# Designing an antibody Fv against GTA-gp10

The target is the phage tail tube protein GTA-gp10: MVNRHRGEICAMLDGREWTLCLTLGALAELEASFGAEDLAVLLRRFSASPLSAGDIIKIVAAGLRGGGNEIAASEVAQMRTEGGVTGFARIVSELLSATFGESKSQLPAVNN

The starting Fv, numbered sequentially along each chain: VH: EVTLKESGPALVKPTQTLTLTCTFSGFSLSTSSVEIGWIRQPPGKALEWLANIYDEELKMYNPSLKNRLTISKDTSKNQVVLTMTNMDPVDTATYYCARLKLWYFDVWGQGTMVTVSS VL: DIQMTQSPSSLSASVGDRVTITCLASEDIDDYLAWYQQKPGKAPKLLIYAASSLQSGVPSRFSGSGSGTDYTLTISSLQPEDFATYYCQQSARYPWTFGGGTKVEIK

Co-folded model of the target and the binder:
């Protein structure tokens, strides 16, 4: 079972349940990937701009690795969830909300 | 707004390496944020997906062609380059680059016809 | 690889007819499906994404429906400019694959 209070979420990917978590290590990965100097810059990037497919793949991969899974971004690129774009947007939104706290203004726009 | 154009040779001999360039433009987009796929279509036949580039560290290739394909991005020139080795007459097709919008191709180049013949 | 089977391979219809094109995936693709229109000598044009979402600038007579393995493109009232070949495409798993196409001709 996942613990949302520890920043964990559960998501259905490829028809099975996965635990995702943006641990400090996962956040450091994302800071490097997105060229962000700190977490505040990273969060603003996710909230202020539409996310591309590459952005979504990187965020989900970091969350999966933080949730204890050994998985590459290229493997995540091959995954799917119910609802396509909507499903991935929901996963990213839930992951960010669990990590940075609940806020309506923190929901990322998906580039579509 | 965003436009794409393929360029490369119209004729290639068997065994040679094909290099195709996709040049894109649009004032509202950074070249580092543009994600591109390549698709080909043999004359009178269906479309075949070749490769996607999301960034230099995240690329996906059609596994039937993976040992022959290389895709890269040159942000200084607003270009994506596709290289395909060991060309064969069966690779004769129109080659398209297209902008990847999430999981779909929403803007396509006009295509460039490549004939592989001795 | 996911096989995409389109039917029919061709059809003839009159202006004003309702046209239905089907696309069958060899496994569940969970709405990761697009429809493209291609006119002779031209690049494909995106019509429908995510199985049922209409692309900006596409006339509302085009609609997509279906789920799982079975998907449908519908043209509610065929217009002269709709003569083209239509392709479905799945993006659920790599390699991404297209259907064989459906050629729509005027009767």
């Amino acid at each position: 079972m996942v613990n949302r209070h520890r920043g964990e979420i559960c998501a259905m990917l490829d028809g099975r349940e996965w635990t995702l978590c943006l641990t400090l290590g996962a956040l450091a990965e994302l800071e490097a990937s997105f060229g962000a100097e700190d977490l505040a810059v990273l969060l603003r990037r996710f909230s202020a701009s539409p996310l591309s497919a590459g952005d979504i793949i990187k965020i989900v991969a970091a969350g999966l690795r933080g949730g204890g899974n050994e998985i590459a971004a290229s493997e995540v690129a091959q995954m799917r969830t119910e609802g396509g774009v909507t499903g991935f947007a929901r996963i990213v939104s839930e992951l960010l909300s669990a990590t940075f706290g609940e806020s309506k203004s923190q929901l990322p726009a998906v580039n579509n | 707004e965003v436009t794409l154009k393929e360029s490369g040779p119209a004729l290639v001999k068997p065994t040679q390496t094909l290099t195709l360039t996709c040049t894109f433009s649009g004032f509202s987009l950074s070249t580092s944020s543009v994600e591109i796929g390549w698709i080909r279509q043999p004359p009178g036949k269906a479309l075949e997906w070749l490769a996607n580039i999301y960034d230099e560290e995240l690329k996906m290739y059609n596994p039937s062609l993976k040992n022959r394909l290389t895709i890269s991005k040159d942000t200084s020139k607003n270009q994506v380059v596709l290289t395909m080795t060991n060309m064969d007459p069966v690779d004769t097709a129109t080659y398209y680059c297209a902008r990847l919008k999430l999981w779909y191709f929403d803007v396509w180049g006009q295509g460039t016809m490549v004939t592989v013949s001795s | 690889d996911i096989q995409m089977t389109q039917s029919p391979s061709s059809l003839s219809a009159s202006v004003g007819d309702r046209v239905t094109i089907t696309c069958l995936a060899s496994e569940d693709i969970d709405d990761y499906l697009a429809w493209y229109q291609q006119k002779p000598g031209k690049a494909p044009k995106l019509l429908i994404y995510a199985a049922s979402s209409l692309q900006s600038g596409v006339p509302s007579r085009f609609s997509g429906s279906g789920s799982g393995t079975d998907y449908t493109l519908t043209i509610s009232s065929l217009q002269p400019e709709d003569f083209a070949t239509y392709y479905c495409q799945q993006s659920a798993r790599y390699p991404w694959t297209f259907g064989g196409g459906t050629k729509v001709e005027i009767k």

All structures and binding effects here are predicted by computation, and none is measured experimentally.

## Heavy-chain loops and the surface around target Gly54

Trial 1 makes heavy Lys101Thr in CDR-H3, where the lysine rests against target Asn111 and Asn112. The mutation is expected to be neutral, so the starting design remains the template. Threonine finds no lasting partner, suggesting that those contacts contribute little.

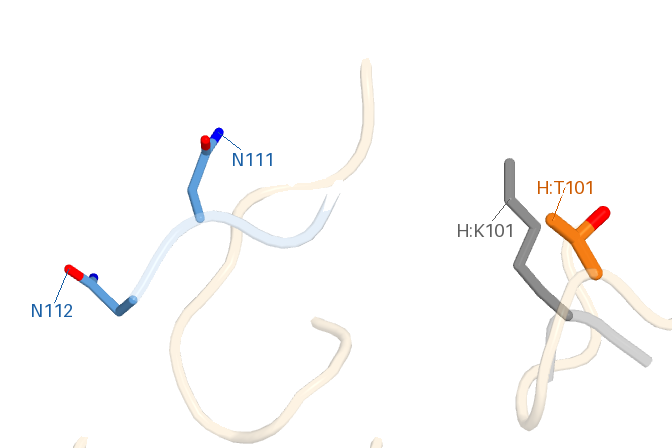
Heavy Lys101Thr near target Asn111 and Asn112, with the old side chain gray, the new one orange and target residues blue. Here and below, any dashes link polar atoms that lie close in one sampled model; the text counts only contacts that most of the models share.

Trial 2 combines heavy Tyr54Phe/light Asp28Glu. The tyrosine lies against target Ala53, Gly54 and Ile57, while the aspartate's backbone hydrogen-bonds to target Arg80. The pair is expected to help and becomes the template. Both positions keep their contacts, and heavy Tyr104 gains target Val85. Phenylalanine may suit its largely nonpolar patch, but neither mutation is tested alone.

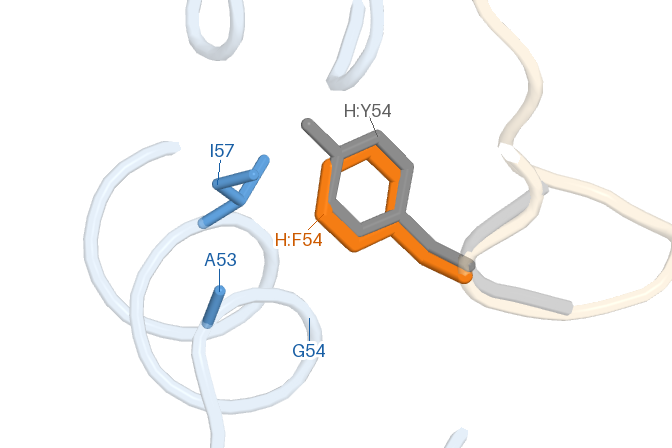
Heavy Tyr54Phe beside target Ala53, Gly54 and Ile57.

Trial 3 tries heavy Leu58Phe/light Tyr49Leu. The CDR-H2 leucine touches target Ile57, Ala73 and Ser74; the framework tyrosine has no consistent contact. This is expected to hurt badly. No reliable bound arrangement emerges, so crowding by the new ring is only a guess.

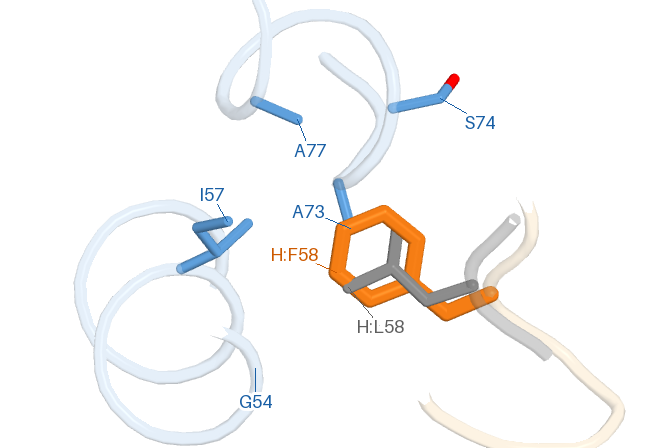
Heavy Leu58Phe near target Ile57, Ala73 and Ser74.

In trial 4, heavy Glu35Asp/Phe54Tyr shortens a CDR-H1 glutamate that hydrogen-bonds to target Ser52 and the backbone of Ala53 and Gly54, and restores the hydroxyl on the ring beside target Ile57. These mutations are expected to hurt. The ring keeps its neighbors, but aspartate holds only the Gly54 bond, while heavy Ser33 picks up target Ser52. The shorter acid probably lacks reach, though the tyrosine may also contribute.

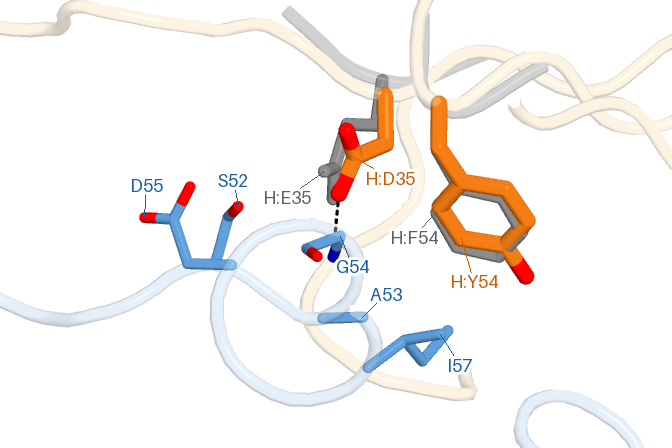
Heavy Glu35Asp/Phe54Tyr around target Ser52, Ala53, Gly54 and Ile57.

## The light chain at the target's Arg80 loop

Trial 5 introduces light Tyr32Phe/Ala92Ile. The CDR-L1 tyrosine contacts target Arg80, Gly84 and Phe88 and hydrogen-bonds to the backbone of Thr81 and Gly84; the CDR-L3 alanine only grazes target Gln78 through Arg80. Together they are expected to hurt considerably. Phenylalanine sits against target Gly84 and Val85, isoleucine meets Arg80, and heavy Leu102 and Tyr104 lose target Val85. The added bulk may shift how the Fv sits.

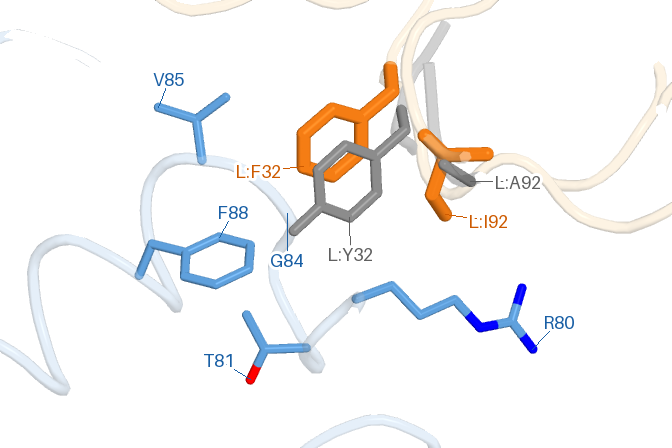
Light Tyr32Phe/Ala92Ile near target Arg80, Gly84 and Val85.

Trial 6 makes light Tyr32Phe alone, removing the hydroxyl that bonds to that loop's backbone. It is expected to help and is carried forward. The ring retains target Arg80, Gly84 and Phe88 and adds Val85. The hydrogen bonds therefore seem dispensable, and light Ala92Ile is the likely problem in the previous pair.

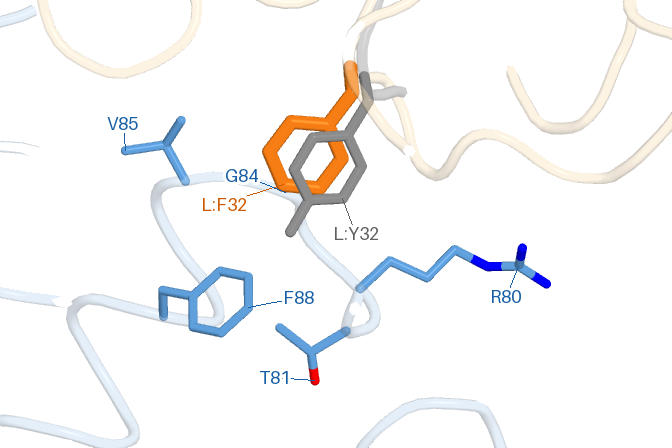
Light Tyr32Phe beside target Arg80, Thr81, Gly84, Val85 and Phe88.

## The target's helices and the Ser52 region

Trial 7 pairs heavy Leu58Lys/light Tyr94Phe. The leucine contacts target Ile57, Ala73 and Ser74, and the tyrosine contacts target Ala77 and Gln78. The combination is expected to hurt severely, leaving the Fv's placement uncertain. Burying a charge near target Ile57 could be costly, although the lost hydroxyl cannot be ruled out.

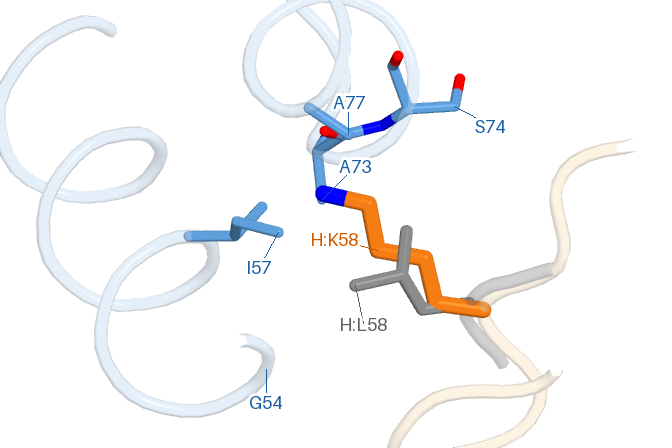
Heavy Leu58Lys, overlaid on the earlier design's pose, near target Ile57, Ala73 and Ser74.

Trial 8, heavy Leu58Trp/light Phe32Ser, replaces the same leucine along with the ring that covers target Arg80, Gly84, Val85 and Phe88. It is expected to hurt greatly and gives no dependable complex. Tryptophan may be too large, or serine too small and polar.

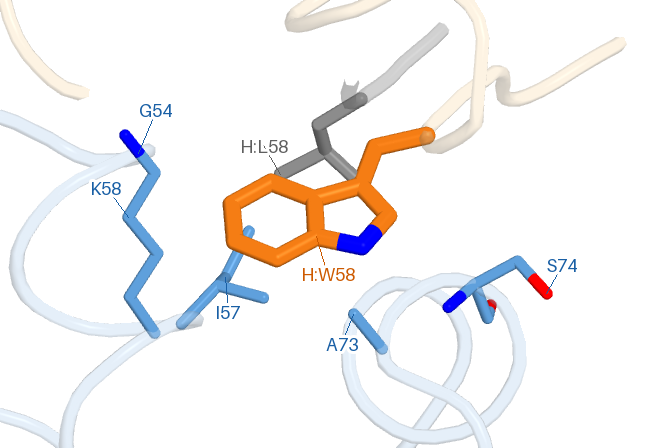
Heavy Leu58Trp near target Ile57, Lys58, Ala73 and Ser74.

Trial 9 tests heavy Glu35Ser, at the glutamate bonded to target Ser52 and the Gly54 backbone. This single mutation is expected to hurt sharply. The new contacts cannot be resolved, but serine is probably too short to replace those bonds. It also lacks the negative charge that suits exposed backbone NH groups at the start of a helix.

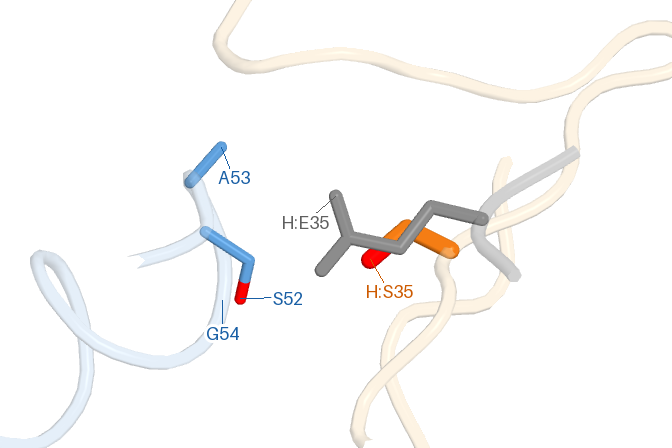
Heavy Glu35Ser beside target Ser52, Ala53 and Gly54.

Trial 10 makes heavy Leu100Val/light Phe32Met. The CDR-H3 leucine has no persistent contact, while the phenylalanine touches target Arg80, Gly84, Val85 and Phe88. Expected to help, this pair becomes the template. Valine meets target Ser52, and methionine keeps Gly84 and Val85. Heavy Phe54 also trades target Ala53 and Ile57 for Phe34, Asp55 and Lys58. The gain may come from the interface settling differently, and it cannot be assigned to either mutation.

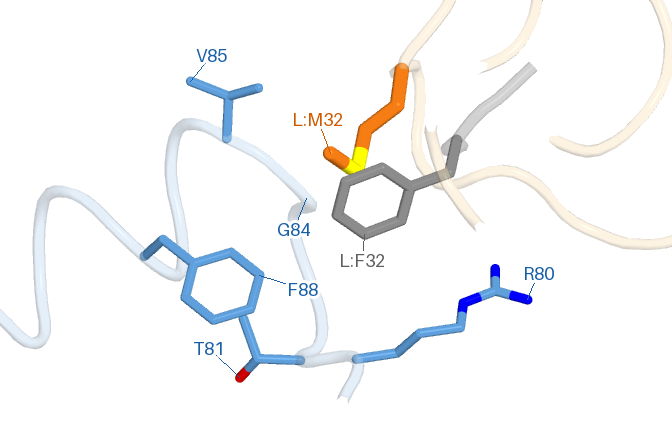
Light Phe32Met near target Arg80, Gly84, Val85 and Phe88.

## CDR-H2 around target Lys58

In trial 11, heavy Asp55Gly/Glu57Asp alters two acids that both form salt bridges with target Lys58. The change is expected to hurt substantially. The new aspartate keeps its bridge and hydrogen-bonds to target Ser33, but glycine makes no stable contact, and heavy Phe54 loses target Phe34, Asp55 and Lys58. Removing a charge and loosening the loop may unseat that ring.

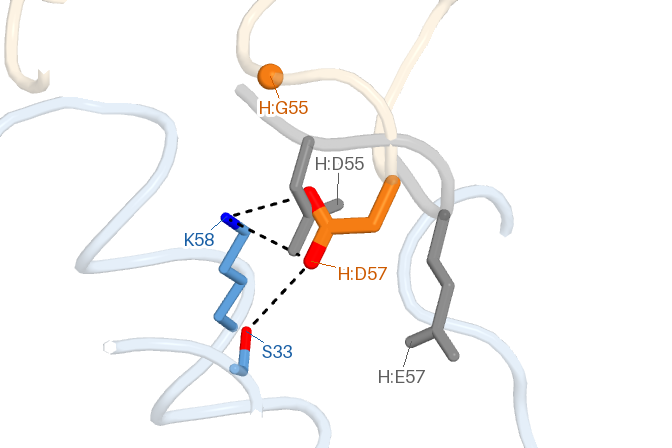
Heavy Asp55Gly/Glu57Asp with target Ser33 and Lys58.

Trial 12 is heavy Phe54Tyr/Met60Ser. The phenylalanine lies against target Phe34, Gly54, Asp55 and Lys58, and the methionine against target Ser74 and Gln78. The mutations are expected to hurt a great deal. Tyrosine gains a hydrogen bond to target Asp55 but loses Phe34, and serine has no steady partner. The new bond apparently cannot repay the lost packing.

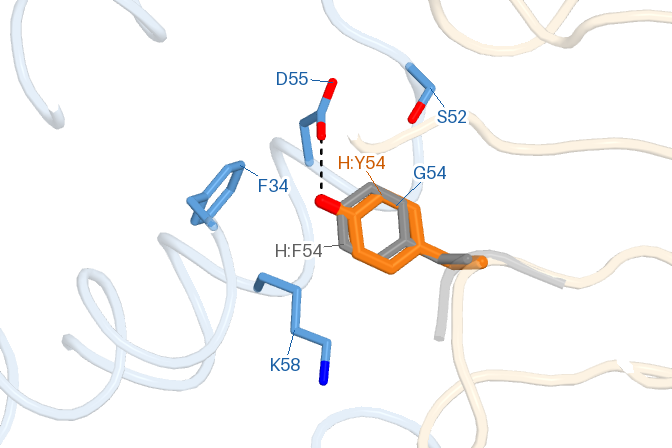
Heavy Phe54Tyr among target Phe34, Gly54, Asp55 and Lys58.

## CDR-H3 and the target's hydrophobic patch

Trial 13 combines heavy Trp103Val/light Met32Phe. The tryptophan spans target Ala53, Ile56, Val85 and Phe88; the methionine touches target Gly84 and Val85. This is expected to hurt badly, with no trustworthy binding geometry. Since an earlier template accommodates light Phe32, loss of the large indole is the likelier cause.

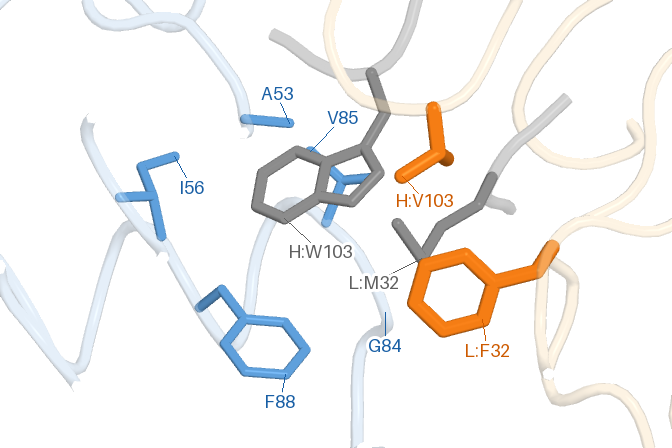
Heavy Trp103Val/light Met32Phe near target Ala53, Ile56, Gly84, Val85 and Phe88.

Trial 14, heavy Trp103Phe/light Tyr94Leu, changes that tryptophan and the tyrosine resting on target Ala77. It is expected to hurt, though less than the previous trial. Both replacements keep their predecessors' partners, while heavy Met60 loses target Gln78. The contacts explain little here, but a smaller ring may fill the patch less completely.

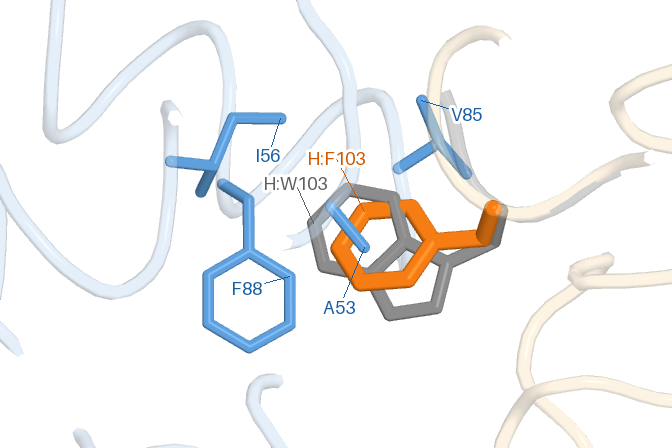
Heavy Trp103Phe against target Ala53, Ile56, Val85 and Phe88.

Trial 15 makes heavy Trp103Met/light Glu27Gln, replacing the indole on that patch and a glutamate salt-bridged to target Arg80. The pair is expected to hurt severely, and the Fv cannot be placed with confidence. Flexible methionine may substitute poorly for a broad ring, and the lost charge could add to the cost.

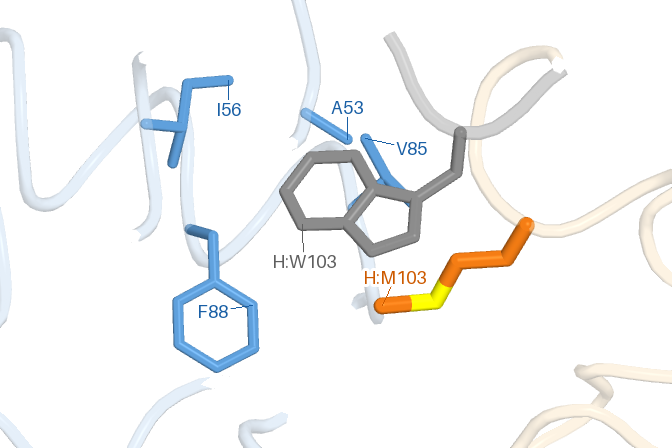
Heavy Trp103Met near target Ala53, Ile56, Val85 and Phe88.

Trial 16 introduces heavy Glu35Ile/Leu102His. The glutamate bonds to target Ser52 and Gly54; the leucine touches target Val85 and forms backbone-to-backbone hydrogen bonds with Leu51 and Ala53. These changes are expected to hurt greatly, and no reliable contacts can be read. Isoleucine cannot supply the glutamate's bonds, which may be explanation enough, though histidine could also fit poorly beside target Val85.

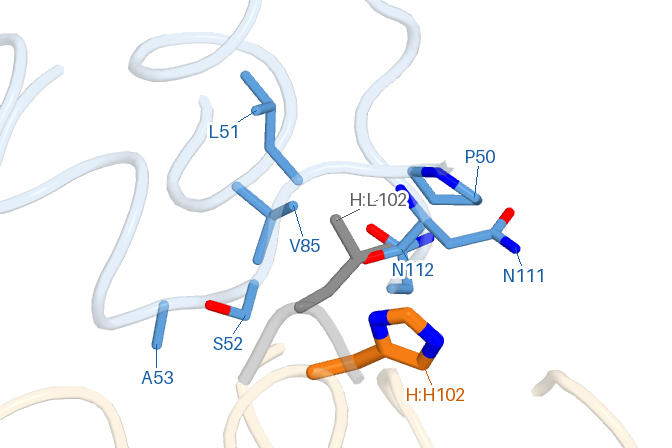
Heavy Leu102His near target Leu51, Ala53 and Val85.

## The whole interface

The best design is the template from trial 10, carrying heavy Tyr54Phe/Leu100Val and light Asp28Glu/Tyr32Met. It is predicted to be a far better binder than the starting Fv, with a confidently modelled interface.

Its sequence: VH: EVTLKESGPALVKPTQTLTLTCTFSGFSLSTSSVEIGWIRQPPGKALEWLANIFDEELKMYNPSLKNRLTISKDTSKNQVVLTMTNMDPVDTATYYCARVKLWYFDVWGQGTMVTVSS VL: DIQMTQSPSSLSASVGDRVTITCLASEEIDDMLAWYQQKPGKAPKLLIYAASSLQSGVPSRFSGSGSGTDYTLTISSLQPEDFATYYCQQSARYPWTFGGGTKVEIK

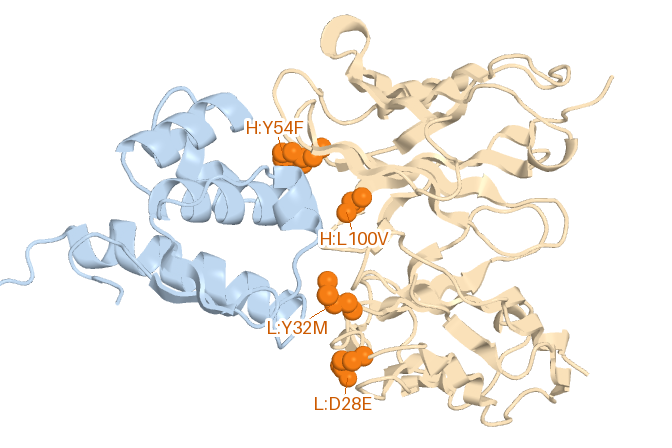
The final complex, with the target pale blue, the binder pale orange and side chains that differ from the start as orange spheres.

The predictions favor a long acid, heavy Glu35, at the start of the target helix following Ser52, with the heavy Leu102 backbone bonded alongside. They favor a large aromatic, heavy Trp103, over target Ala53, Ile56, Val85 and Phe88, and a nonpolar methionine or phenylalanine at light position 32. In CDR-H2, the preferred design packs with heavy Phe54, Leu58 and Met60 and offers heavy Asp55 and Glu57 to target Lys58. Light Glu27 and Asp30 similarly pair with target Arg80.

The clearest changes to avoid are serine at heavy position 35 and bulky isoleucine at light position 92. The predictions also disfavor shrinking heavy Trp103 or Met60, removing heavy Asp55, and putting a ring or positive charge at heavy position 58, although each of those lessons rests on paired mutations.